Scientist: The target is a bacterial four helix bundle protein: MIKSVFDLEVFNLAYSFAMEIFQATRNFPKEERYSLTDQIVRASRSVAANIAEGRGKRIYENEFKKHLIYGMGSLEESKVWLLFAKDCGYLEIQTYQTLSAKSDLLGSKIYKLYENWKTF

The starting minibinder is: SLAEKRRELREASRALFRAQRRFKRDRRTRPDKSIEAYLAALANIKKLRKRVIKLLDELDAMEAEDARRRRRR

Backbone model:
Amino acid sequence: MIKSVFDLEVFNLAYSFAMEIFQATRNFPKEERYSLTDQIVRASRSVAANIAEGRGKRIYENEFKKHLIYGMGSLEESKVWLLFAKDCGYLEIQTYQTLSAKSDLLGSKIYKLYENWKTF
Amino acid sequence: SLAEKRRELREASRALFRAQRRFKRDRRTRPDKSIEAYLAALANIKKLRKRVIKLLDELDAMEAEDARRRRRR
Repeated sequence: MIKSVFDLEVFNLAYSFAMEIFQATRNFPKEERYSLTDQIVRASRSVAANIAEGRGKRIYENEFKKHLIYGMGSLEESKVWLLFAKDCGYLEIQTYQTLSAKSDLLGSKIYKLYENWKTF
Repeated sequence: SLAEKRRELREASRALFRAQRRFKRDRRTRPDKSIEAYLAALANIKKLRKRVIKLLDELDAMEAEDARRRRRR
């Protein structure tokens, strides 16, 4: 069984990921403001939001796990938008690699939280 | 039965996890995979994720019904 400290750590990582995405998009062209920039910022913030909502329901194992799966979906969407940002030339290759690696680490931790969460 | 549904959920979760690990590994070790192959892998993961969500919803409903029946007995 995973203790509440780990679920907070996963939330903090999701929050950090969303903030890094936000900072990286500051250099995106203005024409993307209501398209790619909006999409990736919304998707990455949704990862953290889903984990936070699930944490509020964590005594209900299936509800918590369902929100973790929704969070995984938002993370996968963020990876799609990262790929577009890279291929459009908005991200340097090092920045893309750093964000991509962080997204993979976050995904692994969400799954660990999902797989090992038990209620009493 | 609840036991069968729980087994189905465990199997679906393992399938999702294996697909995600393979996707992560392939991006690291096979960088020349086409964009089409990359997107196909993500589509498969989405299908597996939807299966897990469906099983969680079904299990939740079955557990709630079982709890109601136990209270009546």

All structures and binding outcomes here are computational estimates, and none has been measured.

The first trial is Leu56Glu, replacing a binder leucine that rests against target Asn62, Lys65 and Lys66. Would that be a step backward?

Colleague: Yes, predicted binding worsens greatly, and no reliable pose emerges. Despite the nearby lysines, this spot probably needs nonpolar packing more than a charge. The starting design remains the template, our best so far.

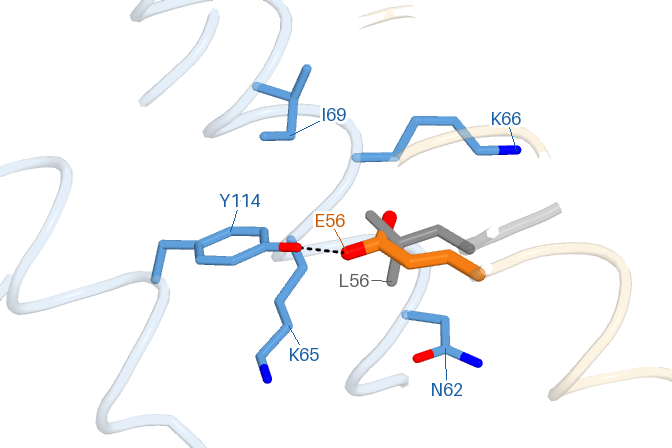
Leu56Glu near target Asn62, Lys65 and Lys66, with the old side chain gray, the new one orange and target residues blue. Each close-up shows one of several predicted models, with close polar atoms joined by dashes; the discussion ignores those that don't recur across predictions.

Scientist: In Leu59Tyr+Asp60His+Glu63Val, the old residues respectively graze, touch and hydrogen-bond to target Asn62, and the aspartate lies near the target's own Glu63. How is recognition affected?

Colleague: It suffers badly in the prediction. The tyrosine packs against Asn62, but the histidine makes little contact and the valine loses the hydrogen bond. Those losses may outweigh the gain.

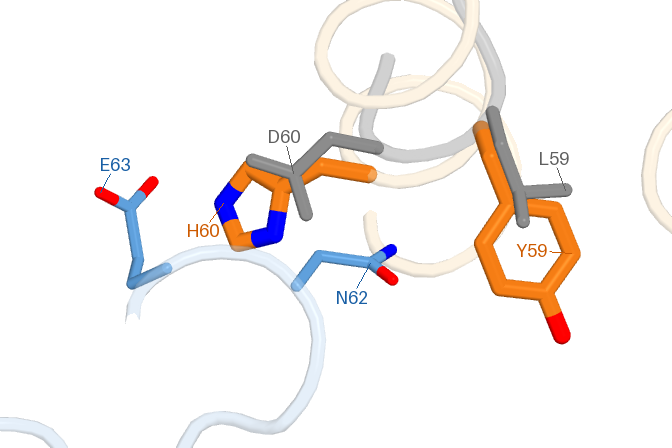
Asp60His and Leu59Tyr beside target Asn62 and Glu63.

Scientist: Next is Gln20Ile+Leu42Tyr+Asp60Ser. The glutamine, on helix 1, hydrogen-bonds to target Glu76. On helix 2, the leucine grazes target Val80 and the aspartate touches Asn62. A weaker or stronger partner?

Colleague: Stronger, by prediction, and this becomes the template. The isoleucine meets target Met72, the tyrosine spans Glu76, Glu77 and Val80, and the serine hydrogen-bonds to Asn62. Broader packing and less repulsion from target Glu63 could both help, though no single mutation can take the credit.

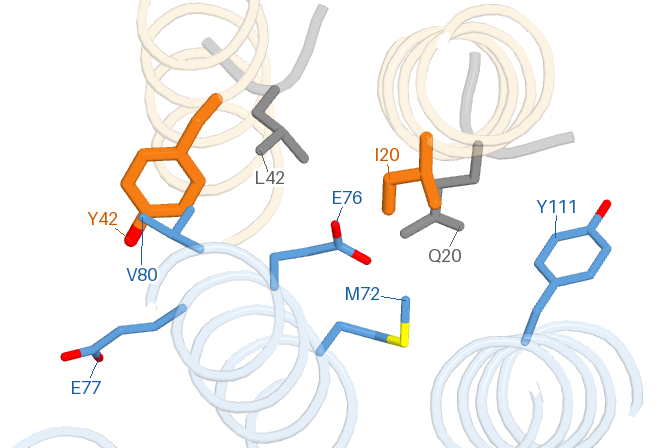
Leu42Tyr and Gln20Ile with target Met72, Glu76, Glu77 and Val80.

Scientist: In Arg27Met+Arg49Gln+Leu56Gln, binder Arg27 currently brushes target Tyr96, Arg49 lies on target Ile69 and Gly73, and Leu56 holds its original contacts. True or false: binding strengthens.

Colleague: False; predicted binding gets much weaker. The methionine makes only glancing contacts, Gln49 keeps just target Ile69, and Gln56 just target Lys66. Thinner packing along helix 2 is a plausible cause.

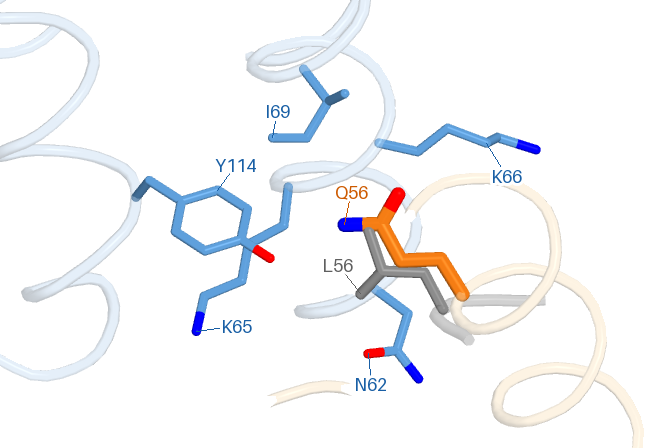
Leu56Gln with target Asn62, Lys65 and Lys66.

Scientist: Binder Tyr38 touches target Val80 and Leu83 and hydrogen-bonds to the Lys79 backbone. Does Tyr38Phe make the binder stickier?

Colleague: Yes, stickier as modelled, and it joins the template. The ring keeps Leu83, while binder Phe23 gains contact with target Lys79. Shedding the hydroxyl may let the helices settle more favorably.

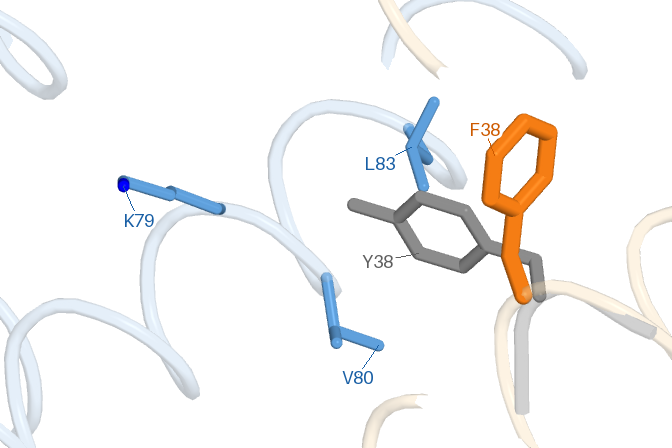
Tyr38Phe with target Lys79, Val80 and Leu83.

Scientist: Consider Phe17Ile+Phe23Gly+Arg27Tyr on helix 1. Phe17 contacts target Ile69, Met72, Tyr111 and Tyr114, and Phe23 target Lys79. Arg27 now lies along target Lys79 and Leu83, hydrogen-bonding to Ser100 and salt-bridging to Asp104. How does the interaction change?

Colleague: The computed interaction is diminished. The isoleucine retains only Tyr111, and neither the glycine nor the tyrosine holds a contact. Binder Ile20 also loses its packing, so several losses probably contribute.

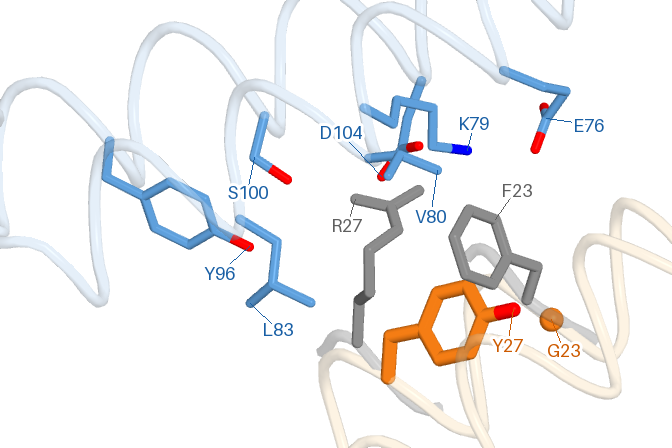
Arg27Tyr and Phe23Gly with target Lys79, Leu83, Ser100 and Asp104.

Scientist: Binder Leu39 leans on target Phe84. Would Leu39Tyr set us back?

Colleague: Yes, predicted binding worsens. The tyrosine still meets Phe84, and binder Arg28 gains a salt bridge to target Asp104, but binder Phe23 and Arg27 lose target Lys79 and Ser100, respectively. The larger ring may shift the binder.

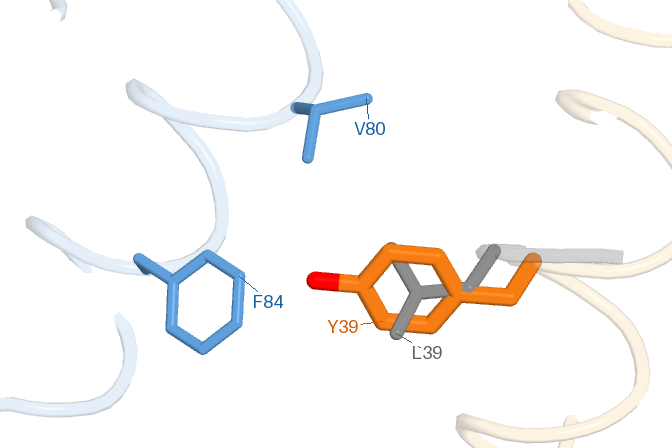
Leu39Tyr with target Val80 and Phe84.

Scientist: Binder Ile53 nestles against target Lys66, Ile69 and Tyr70. Help me understand what Ile53Asn does to recognition.

Colleague: Modelled recognition suffers. Asparagine keeps Lys66 and Ile69 but loses Tyr70, and a polar amide probably suits this greasy patch poorly.

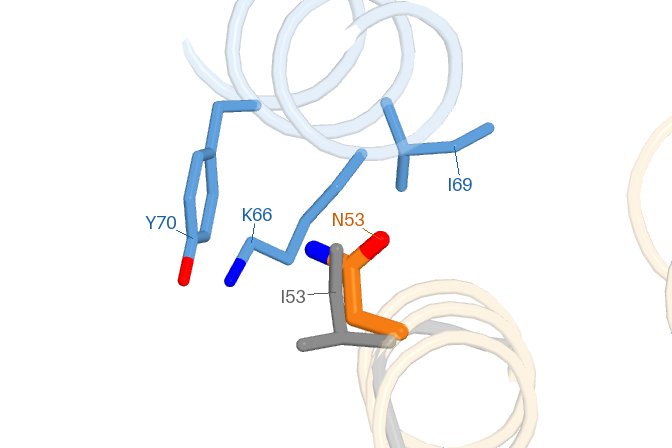
Ile53Asn with target Lys66, Ile69 and Tyr70.

Scientist: Leu56Met+Leu59Met+Glu63Met replaces residues that all contact target Asn62, with Leu56 also on target Lys65 and Lys66. Is this partner weaker or stronger?

Colleague: Apparently neither, by prediction, so the template stays. However, Met56 now touches distant target Leu83, and the other methionines have no stable partner. That suggests a different pose, so it says little about methionine at the original site.

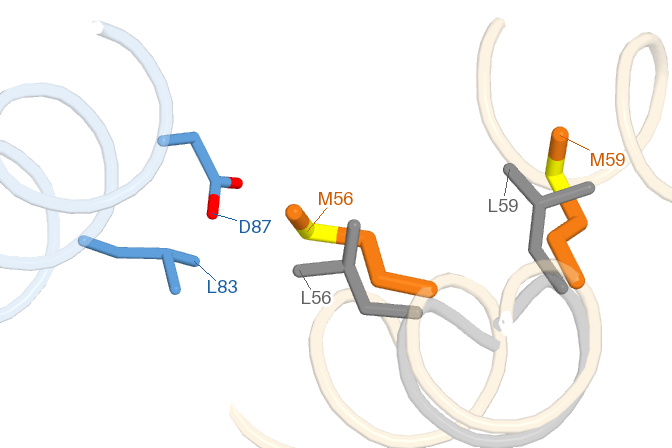
Leu56Met and Leu59Met with target Leu83 and Asp87, the old binder overlaid on the new pose.

Scientist: Phe17Val removes the ring lying among target Ile69, Met72, Tyr111 and Tyr114. True or false: it strengthens binding.

Colleague: False; computed binding is far weaker. Valine reaches only Tyr111, and binder Ile20 and Phe23 lose their packing too. The large ring seems to anchor this stretch of helix 1.

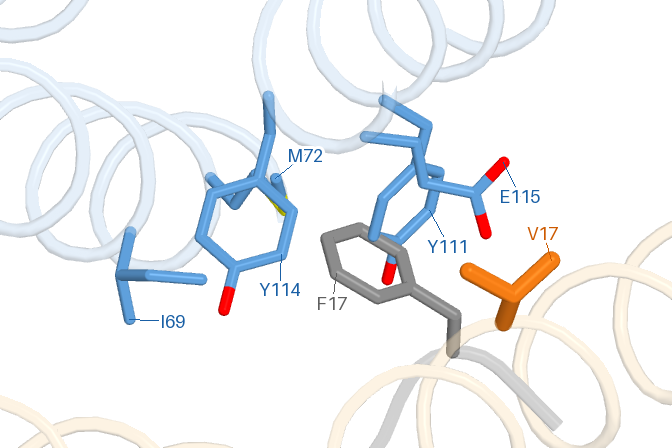
Phe17Val with target Ile69, Met72, Tyr111 and Tyr114.

Scientist: In Arg27Gly+Ile35Leu+Ile53Met, the arginine bonds to target Ser100 and Asp104, Ile35 touches target Leu83 and Phe84, and Ile53 target Lys66, Ile69 and Tyr70. Is the result stickier?

Colleague: No, it is predicted to be much less sticky. The methionine preserves its neighbors, but the glycine only skims target Tyr96 and the leucine scarcely reaches Leu83. The contacts point toward positions 27 and 35 without separating them.

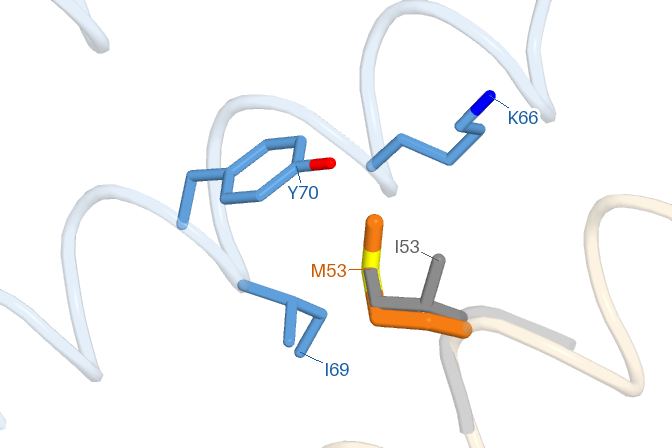
Ile53Met with target Lys66, Ile69 and Tyr70.

Scientist: Take Ser13Pro+Leu39Tyr+Tyr42Trp. The serine hydrogen-bonds to target Tyr114, the leucine meets Phe84, and the old tyrosine covers Glu76, Glu77 and Val80. State how the interaction changes.

Colleague: It is sharply diminished in the model. Proline touches Tyr114 without the hydrogen bond, the new tyrosine keeps Phe84, and tryptophan loses Glu76. Proline may distort helix 1, and Leu39Tyr is already unfavorable alone.

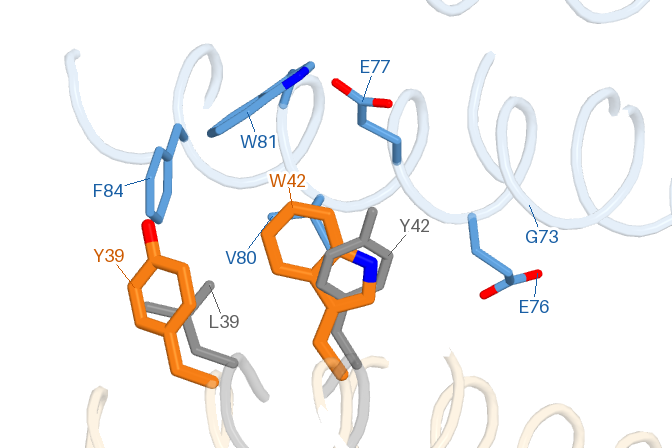
Tyr42Trp and Leu39Tyr with target Glu76, Glu77, Val80 and Phe84.

Scientist: In Ile20Gly+Phe23Val+Glu63Tyr, the isoleucine sits on target Met72 and Glu76, the phenylalanine on Lys79, and the glutamate hydrogen-bonds to Asn62. A step backward?

Colleague: Yes, expected binding worsens. Glycine and valine hold no lasting contacts, and tyrosine only brushes Asn62. Lost packing is a likely cause, and glycine may also loosen the helix.

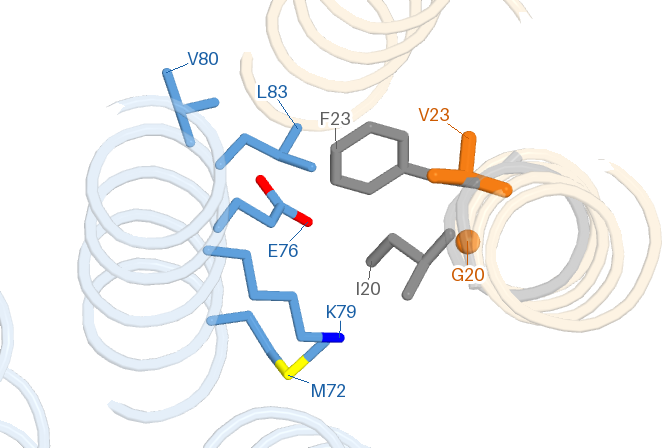
Ile20Gly and Phe23Val with target Met72, Glu76 and Lys79.

Scientist: Phe17Arg+Arg27Glu+Glu63Ala changes the ring beside target Met72 and Tyr111, the arginine paired with Asp104, and the glutamate bonded to Asn62. I wonder how recognition fares.

Colleague: Predicted recognition suffers greatly. Binder Arg17 keeps only target Tyr111, and the alanine loses Asn62. Binder Glu27 salt-bridges to target Lys79 and bonds to Ser100, but faces the like charge of Asp104. Given Phe17Val, losing the ring could explain much of this.

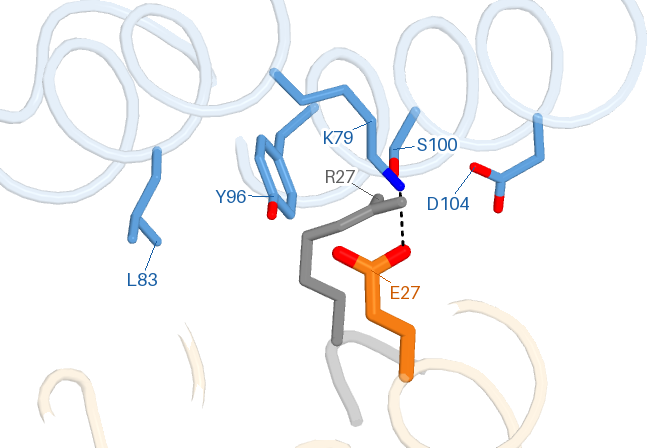
Arg27Glu with target Lys79, Ser100 and Asp104.

Scientist: Ile20Val shortens the side chain touching target Met72 and Glu76. Does it make a weaker or stronger partner?

Colleague: Weaker, the prediction suggests. Valine keeps Met72 but loses Glu76, and binder Phe23 slips off target Lys79. Shorter reach may matter in this template's pose.

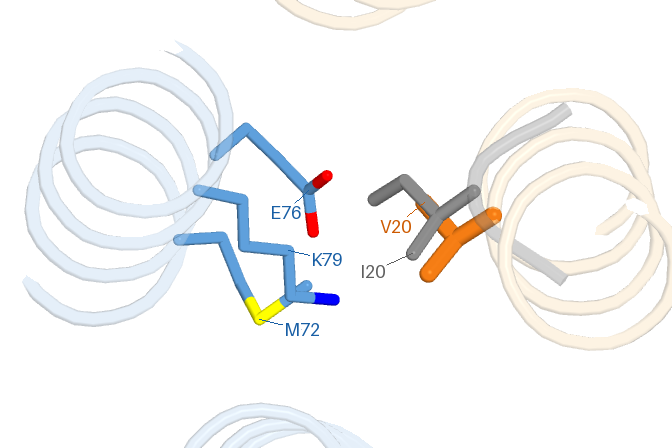
Ile20Val with target Met72, Glu76 and Lys79.

Scientist: Binder Ser34 sits in the loop between the helices, with no consistent target contact. True or false: Ser34Pro strengthens binding.

Colleague: True, predicted binding improves, and this becomes the template. Proline has no consistent contact either, so contacts don't explain the gain. It might stiffen the loop.

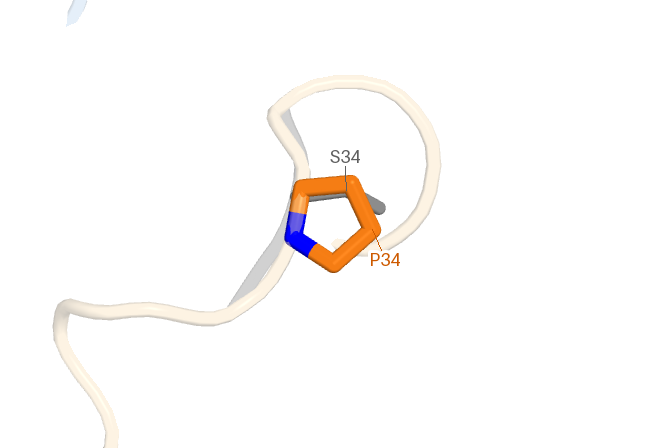
Ser34Pro, with no target residue near enough to draw.

Scientist: Binder Ser13 touches and hydrogen-bonds to target Tyr114. Does Ser13Ala add stickiness?

Colleague: No, it is modelled as about equally sticky, so serine stays. Alanine still rests on Tyr114, suggesting the hydrogen bond is dispensable.

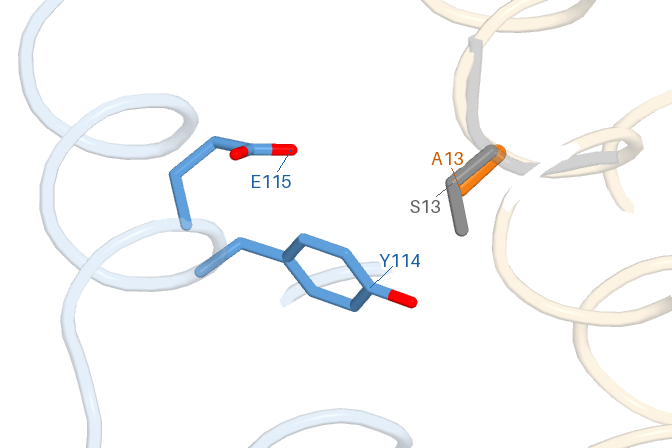
Ser13Ala with target Tyr114 and Glu115.

Scientist: Ile20Val comes up again, now on the Pro34 template, where the isoleucine still meets target Met72 and Glu76. How does it alter the interaction?

Colleague: The computed interaction is essentially unaltered, and the template stays. This time valine reaches both residues, and binder Leu16 takes over target Met72 from binder Phe17. The cost of shortening seems to depend on how the binder sits.

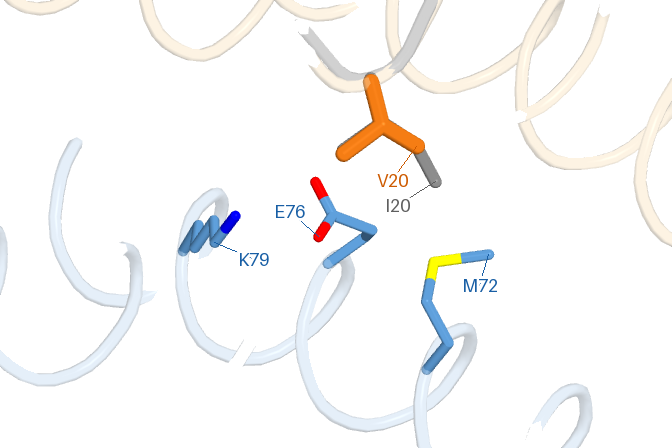
Ile20Val beside target Met72, Glu76 and Lys79.

Scientist: Ile20Gln restores the starting residue at that same spot on target Met72 and Glu76. Would that be a step backward?

Colleague: No, in the prediction it is more like standing still, and isoleucine is kept. Glutamine packs against Glu76 alone. This hints that the earlier triple mutation owes more to Leu42Tyr or Asp60Ser, though the template has since changed.

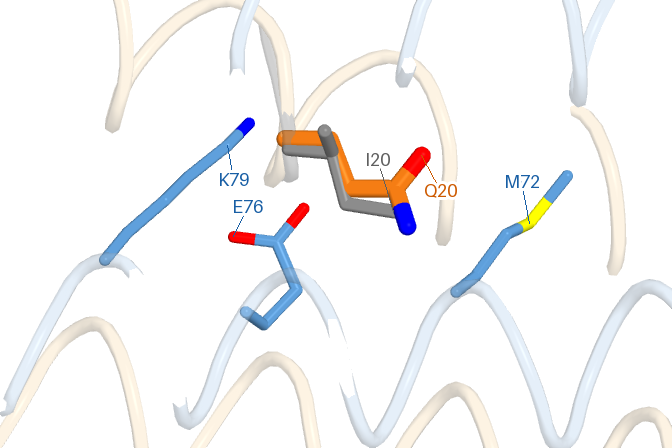
Ile20Gln with target Met72, Glu76 and Lys79.

Scientist: Which design is best overall?

Colleague: The one carrying Gln20Ile+Ser34Pro+Tyr38Phe+Leu42Tyr+Asp60Ser, predicted to bind far better than the start, with a confidently modelled interface: SLAEKRRELREASRALFRAIRRFKRDRRTRPDKPIEAFLAAYANIKKLRKRVIKLLDELSAMEAEDARRRRRR

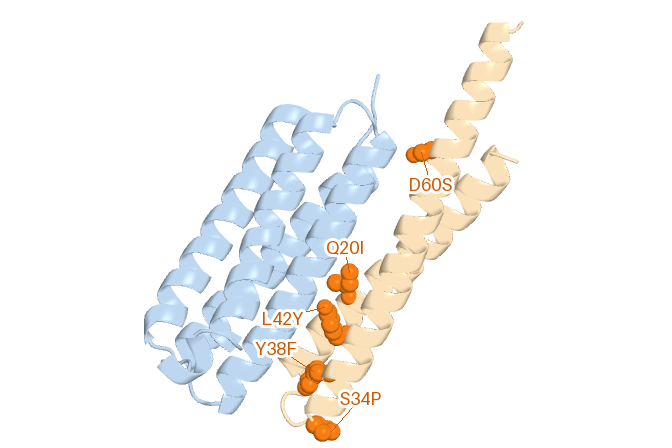
The final complex, with the target pale blue, the binder pale orange and side chains changed from the start as orange spheres.

Scientist: What does this target want from a binder?

Colleague: The predictions favor nonpolar packing from both helices. Single mutations make the clearest case for binder Phe17 against target Ile69, Met72, Tyr111 and Tyr114, binder Ile53 against target Lys66, Ile69 and Tyr70, and binder Leu56 against target Asn62, Lys65 and Lys66. Near target Leu83 and Phe84, they prefer binder Phe38 and Leu39 over tyrosines, with proline at loop position 34.

Combined mutations give less certain support to binder Arg27 pairing with target Asp104, binder Phe23, Ile35, Tyr42 and Arg49 for packing, and binder Ser60 bonding to target Asn62. In the final template, position 13 tolerates alanine, and position 20 valine or glutamine.

The predictions argue against shrinking binder Phe17, putting polar side chains at 53 or 56, and, more tentatively, placing glycine or proline in the contacting face of helix 1.